A phenylalanine, set in a helix beside leucines and lysines, is the landmark of this site on a DUF1569 domain-containing protein from Planctomycetales. The binder is an 83-residue, three-helix minibinder. All structures and outcomes here come from computation, and none from experiment.

Target: MNVNTKKVSGRRELRFDSFDDLLAEAERLCAGEVKMLGNWTLAQMLEHIASGLNSTIDGSSFKAPLILRLVLAPLMKKKFLNKGLAPGFPIPKDAEAQFLPKDDAEIDAGLKALRAAIERLISTDELANHPLFGKLTRDESDNFQLRHAEMHLSFAIPVD

Starting binder: SKLAKAIYLILIIAVIRFLMKVNEEVERREEEGEEGESEFSEEAFDLYYSFAYIASQMGVDAGMALEMLLEEAEKDLEEILNN

The two are predicted to dock like this:
Amino acid sequence: MNVNTKKVSGRRELRFDSFDDLLAEAERLCAGEVKMLGNWTLAQMLEHIASGLNSTIDGSSFKAPLILRLVLAPLMKKKFLNKGLAPGFPIPKDAEAQFLPKDDAEIDAGLKALRAAIERLISTDELANHPLFGKLTRDESDNFQLRHAEMHLSFAIPVD
Amino acid sequence: SKLAKAIYLILIIAVIRFLMKVNEEVERREEEGEEGESEFSEEAFDLYYSFAYIASQMGVDAGMALEMLLEEAEKDLEEILNN
Repeated sequence: MNVNTKKVSGRRELRFDSFDDLLAEAERLCAGEVKMLGNWTLAQMLEHIASGLNSTIDGSSFKAPLILRLVLAPLMKKKFLNKGLAPGFPIPKDAEAQFLPKDDAEIDAGLKALRAAIERLISTDELANHPLFGKLTRDESDNFQLRHAEMHLSFAIPVD
Repeated sequence: SKLAKAIYLILIIAVIRFLMKVNEEVERREEEGEEGESEFSEEAFDLYYSFAYIASQMGVDAGMALEMLLEEAEKDLEEILNN
């Protein structure tokens, strides 16, 4: 089934102030049953978030086209980088489909990957350049990753 | 210079408007399927999806992001031209 994530209703509003908040939420979701509103399983989502964190250290194979880096990136950074999701904004289309995690992702492995990525990031001083924005401060990079995780985990609804 | 900034903003606006037209075609394909020819090249779609990927990582819908960027750029250009 191919869900149009732009038309999904019922997403949660999340705000993580730290990676501790992110990990606590991931652990809570993994401890119970979760309804996934989008196309990804919770396991796939956790591995994707972990991969994003690791890429801030290792760099990304994605390279933004020069025109985006020269023309749009400064404006995008100015407008969006430090903002979180506003209530009522359209849900992003699943534009990350070409970077999907493995089909056989498992929840335990995903949570372990996320925990390891967070521990690694906290202990790392130097970060790789962002593929669109170039050099980011630690705070900018951390906020980017926290907002990205919020967007993904908003599709994960705990079943009580 | 004032002129250089205005030219840069005009380029920004042109790129945004182009991507907005590609976004419209992407949304049309999602509603009607991928059948039919598009006026946009594969390179145009690649550029759009590169933008959409970054917007998604920032938690912003690509179409919404383009509208917000257009408004900001047009405001900046108007300020330059009026001062």

That phenylalanine is F80. The binder's first helix lies against target V71 and L72, its second runs past F62 and F144, and its third covers F80. Each candidate edits the current lead, initially the starting binder, and is compared with it.

Problem: For predicted binding, is I12A an upgrade or a downgrade?

Solution: An upgrade. In the first helix, isoleucine rests on target V71, whereas alanine only grazes V71, L72 and L75. A few contacts vanish elsewhere, so the gain is not obvious from them, though a smaller side chain may let the helices settle together. I12A joins the lead.

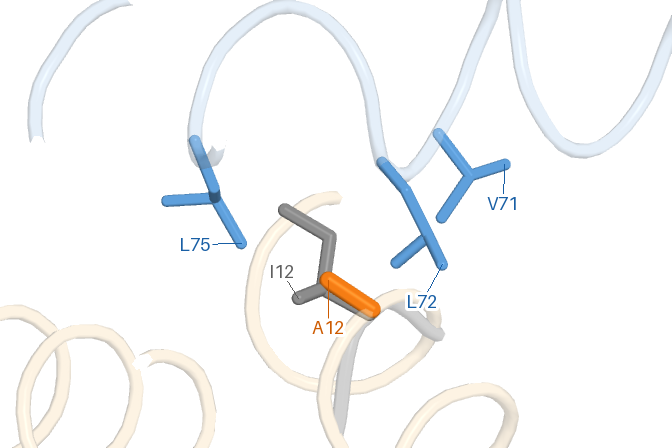
I12A near target V71, L72 and L75, with the old side chain gray, the new one orange and the target's residues blue. Dashes in these pictures mark polar contacts in a single prediction; some don't hold up in repeat predictions, and the text doesn't count them.

Problem: Up, down, or flat: modelled binding after S56G?

Solution: Down. The second-helix serine lies against target P92, while glycine scarcely reaches H148. Binder Q57 also leaves target F144 and H148. Glycine's flexibility may loosen this helix.

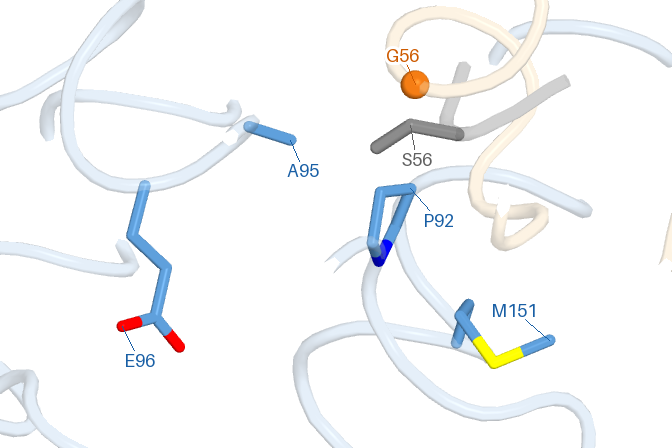
S56G with target P92, A95, E96 and M151.

Problem: Is the candidate with Y8Q, Y53F and S56T predicted to bind worse than the current lead?

Solution: Yes, it is. Glutamine keeps the first helix's hydrogen bond to the target V71 backbone but loses tyrosine's packing. As the pose shifts, F53 trades target F99 for I91 and P92, and T56 moves from P92 to A86 and F89. No single edit can be blamed.

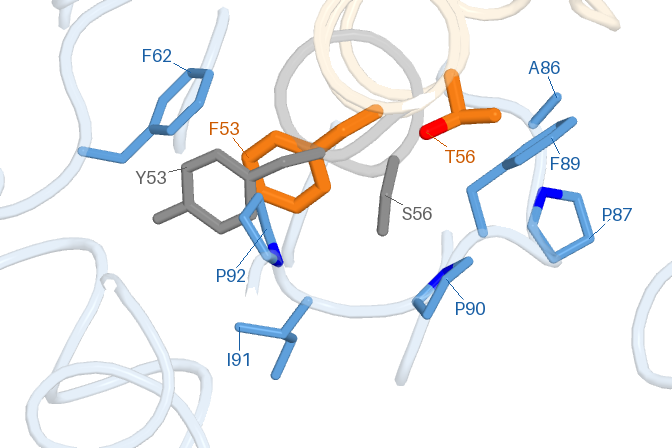
Y53F and S56T with target F62, A86, F89, I91 and P92.

Problem: How do G59A, M68A and L69M together affect predicted recognition of the target?

Solution: Recognition suffers. In the third helix, A68 keeps target F80 but loses K79, and M69 exchanges L75 for L72. In the preceding loop, A59 gains contact with target G84, L85 and A86. The binder shifts and its Q57 leaves target H148, so the new contacts may come at the second helix's expense.

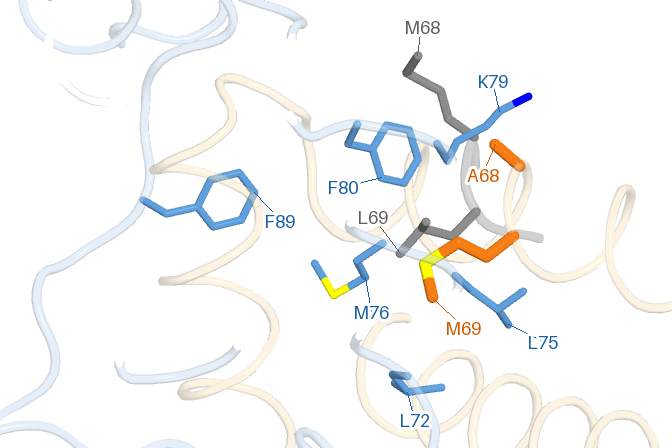
L69M and M68A with target L72, L75, M76, K79 and F80.

Problem: Is the candidate with R29Q, V60M and M68E worth pursuing for binding?

Solution: No, it is predicted to bind worse. Position 29 has no lasting target contact either way. Loop residue 60 moves from target L85 to F80 and K83, and E68 adds a salt bridge to K83. The pose shifts, however, and binder Y53 and I54 lose target F99 and M76 respectively.

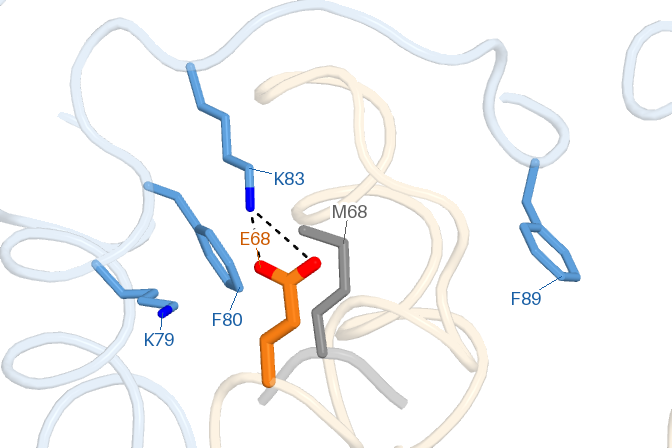
M68E with target K79, F80, K83 and F89.

Problem: Is Q57F a predicted upgrade or downgrade for binding?

Solution: A large downgrade. The second-helix glutamine fits against target F144 and H148. Phenylalanine keeps H148 but swaps F144 for L85, and the binder is displaced. This spot seems to suit a slim, neutral, polar side chain better than a rigid ring.

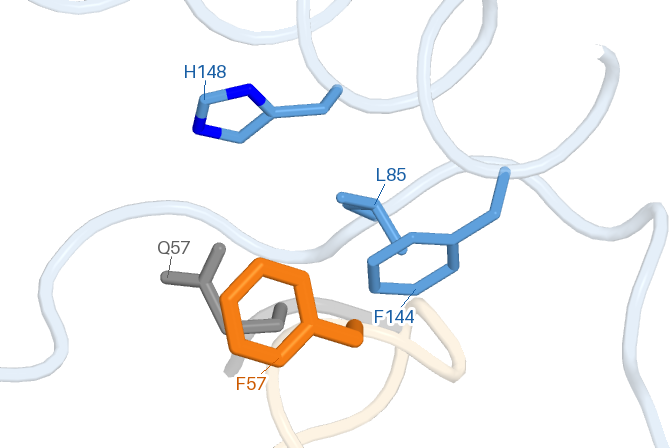
Q57F with target L85, F144 and H148, the old binder laid onto the new pose.

Problem: Up, down, or flat: computed binding after D46Y, M58L and M64S?

Solution: Up. In the second helix, Y46 reaches target P65, where aspartate had no steady partner, and L58 sits on F133 and F144, where methionine met F80 and F144. Third-helix position 64 stays marginal. Binder I54 gains target H130 and F144, and Q57 hydrogen-bonds to E96. The second helix appears better seated, though the credit cannot be divided. All three edits join I12A in the lead.

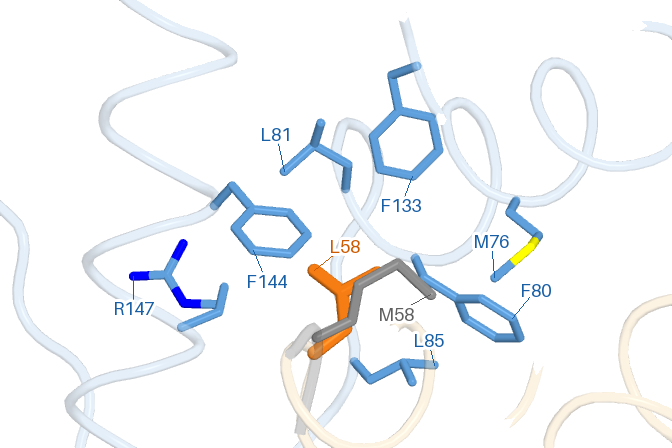
M58L with target F80, F133 and F144.

Problem: Is M68Q expected to bind worse than the current lead?

Solution: Yes, far worse. Methionine spans target K79, F80 and F89, but glutamine loses F89, and binder I54 comes away from target F133 and F144. A flexible, nonpolar chain probably suits these rings better than an amide.

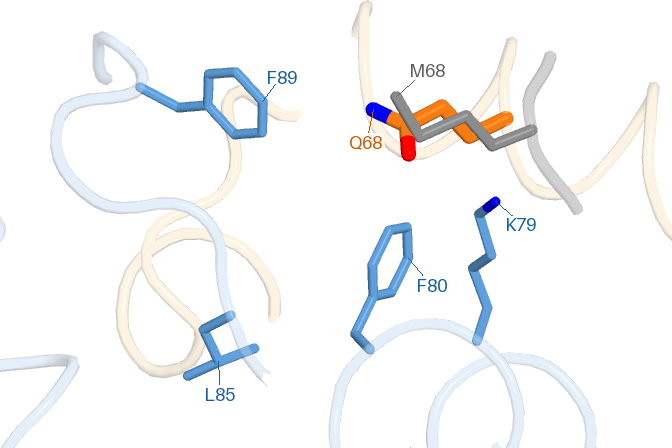
M68Q with target K79, F80, L85 and F89.

Problem: What do A52E, Y53F and Q57R do to modelled recognition?

Solution: Recognition suffers badly. Position 52 hardly meets the target before or after. F53 loses target E96, while R57 keeps H148 but gives up F144 and the hydrogen bond to E96. Binder I54 loses much of its packing too. Together, these second-helix edits seem to dismantle the fit around target E96.

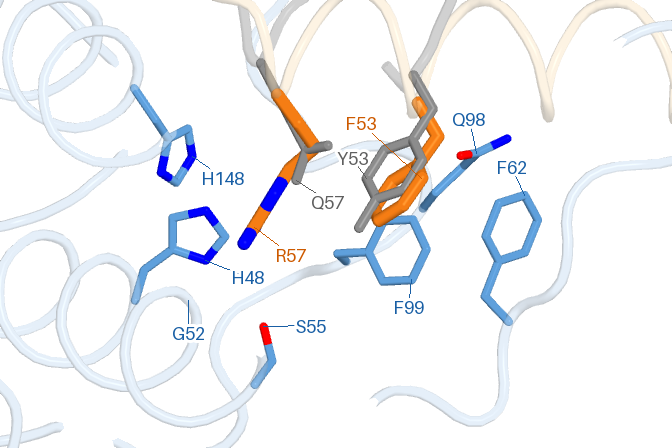
Q57R and Y53F with target F62, Q98, F99 and H148.

Problem: Is A12L worth pursuing for binding?

Solution: No, predicted binding is much worse. Leucine presses on target V71, L72 and L75, which alanine merely brushes. Yet the pose shifts, with binder Y8 losing target L75 and binder I16 losing L72. Since alanine also beats isoleucine, bulk here probably props the helices apart.

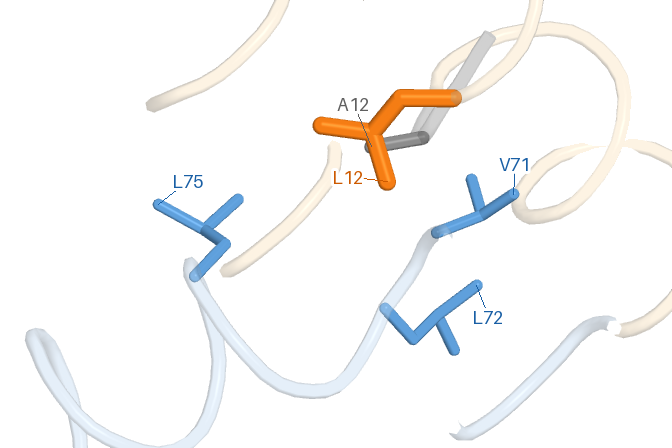
A12L with target V71, L72 and L75.

Problem: Upgrade or downgrade: what is predicted for binding with Y8L, S56E and V60M?

Solution: A large downgrade. L8 loses tyrosine's hydrogen bond to the target V71 backbone and most of its packing. E56 reaches target P92 and F99, and M60 trades L85 for F80. Meanwhile binder F51 and I54 lose target L68 and M76 respectively. The losses plausibly outweigh the gains, but no edit is tested alone.

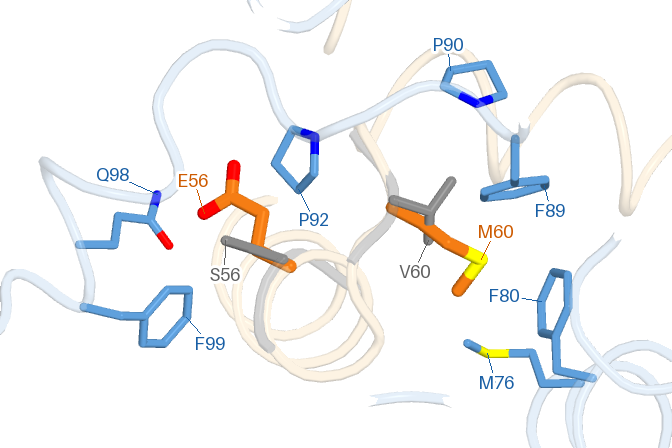
V60M and S56E with target F80, F89, P92 and F99, the old binder laid onto the new pose.

Problem: Up, down, or flat: predicted binding after L58E?

Solution: Far down. Leucine nestles against target F133 and F144, and burying a charge among those rings would likely be costly. The variant has no reliable pose, so its own contacts are uncertain.

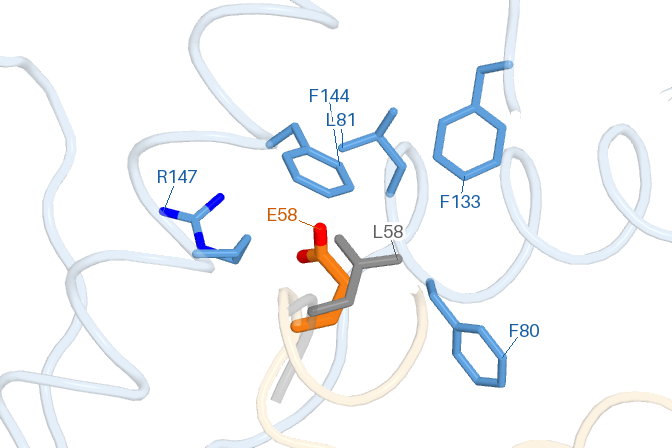
L58E with target F80, L81, F133, F144 and R147, the variant laid onto the earlier design's pose.

Problem: Is the candidate with L47F, A62G and E72R modelled as a weaker binder than the current lead?

Solution: Yes, much weaker. In the second helix, F47 keeps target P65 but loses leucine's hold on I67 and L68. In the third, G62 hardly engages, and R72 replaces a salt bridge to target K79 with a positive charge near K78 and K79. Lost packing and repulsion may both contribute.

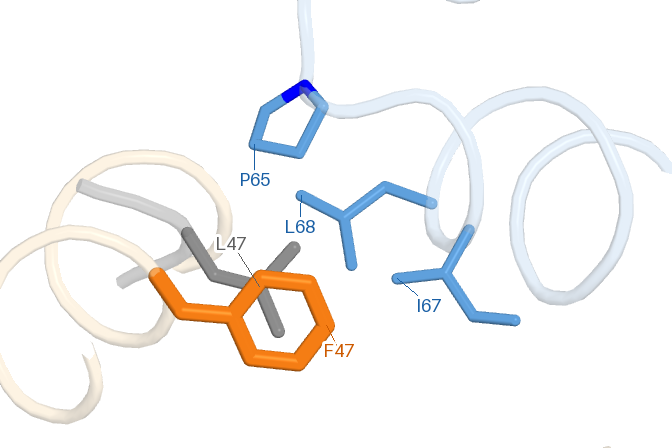
L47F with target P65, I67 and L68.

Problem: How does expected recognition respond to L19F, S56D and M68F?

Solution: Recognition suffers. First-helix F19 settles on target L68 and L72, which leucine only skims, but binder L47 and F51 both lose L68. D56 lacks steady contact where serine had little, and F68 abandons methionine's place on target K79, F80 and F89. The gain apparently fails to cover these losses.

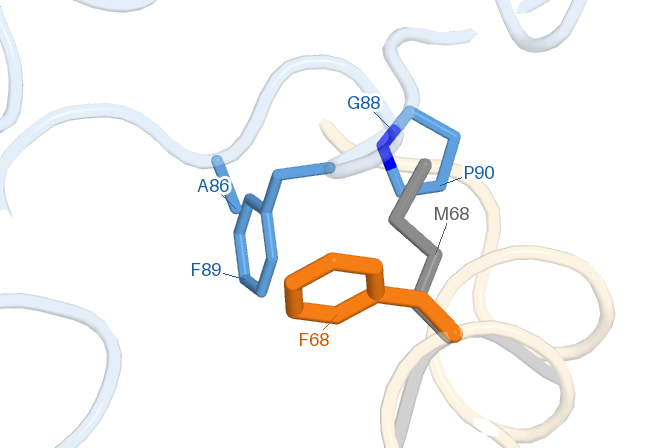
M68F with target A86, G88, F89 and P90, the old binder laid onto the new pose.

Problem: Is D61L worth pursuing for binding?

Solution: No, it is predicted to bind worse. The loop aspartate rests on target P92, whereas leucine turns to K6. Binder Q57 loses its hydrogen bond to target E96, and binder L58 leaves F133. The loop may help position the second helix.

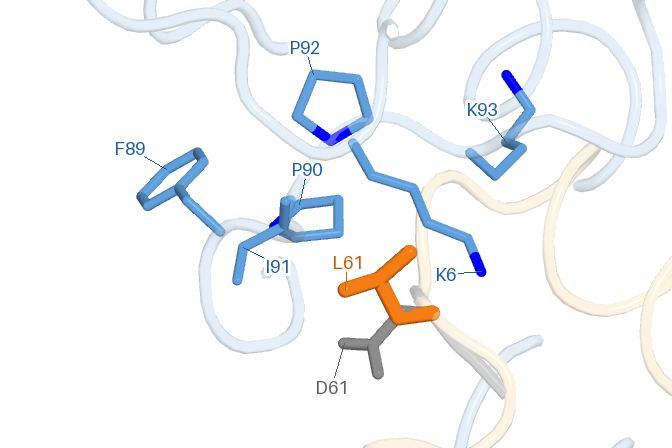
D61L with target K6, F89, P90, P92 and K93.

The best design carries I12A, D46Y, M58L and M64S. It is predicted to bind far better than the start, with a confidently modelled interface.

Final binder: SKLAKAIYLILAIAVIRFLMKVNEEVERREEEGEEGESEFSEEAFYLYYSFAYIASQLGVDAGSALEMLLEEAEKDLEEILNN

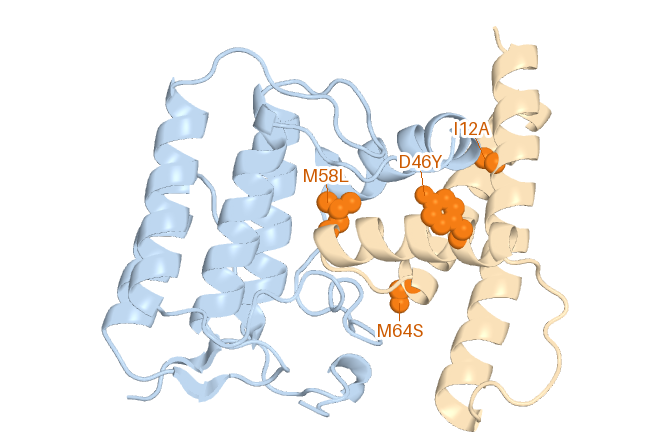
The final complex, with the target pale blue, the binder pale orange and side chains that differ from the start as orange spheres.

The predictions favor a largely nonpolar interface centred on the binder's second helix. There, L47, F51, I54 and L58 cover the target from P65 and L68 to F133 and F144, with Y46 on P65. Binder Y53 and the neutral, polar Q57 meet target E96, and serine is preferred to glycine at 56. The first helix does best with a small residue at 12, while Y8 hydrogen-bonds to the target V71 backbone. The third offers flexible, nonpolar M68 to target F80 and F89, and acidic E72 and D76 to target K79 and K78.

On the binder, the predictions argue against bulk at 12, a ring at 57, a negative charge at 58, leucine for the loop's D61 and an amide at 68. Positive charge facing the target's lysines also looks unfavorable, though it is tested only alongside other edits. Above all, they discourage local gains in contact that unseat the second helix.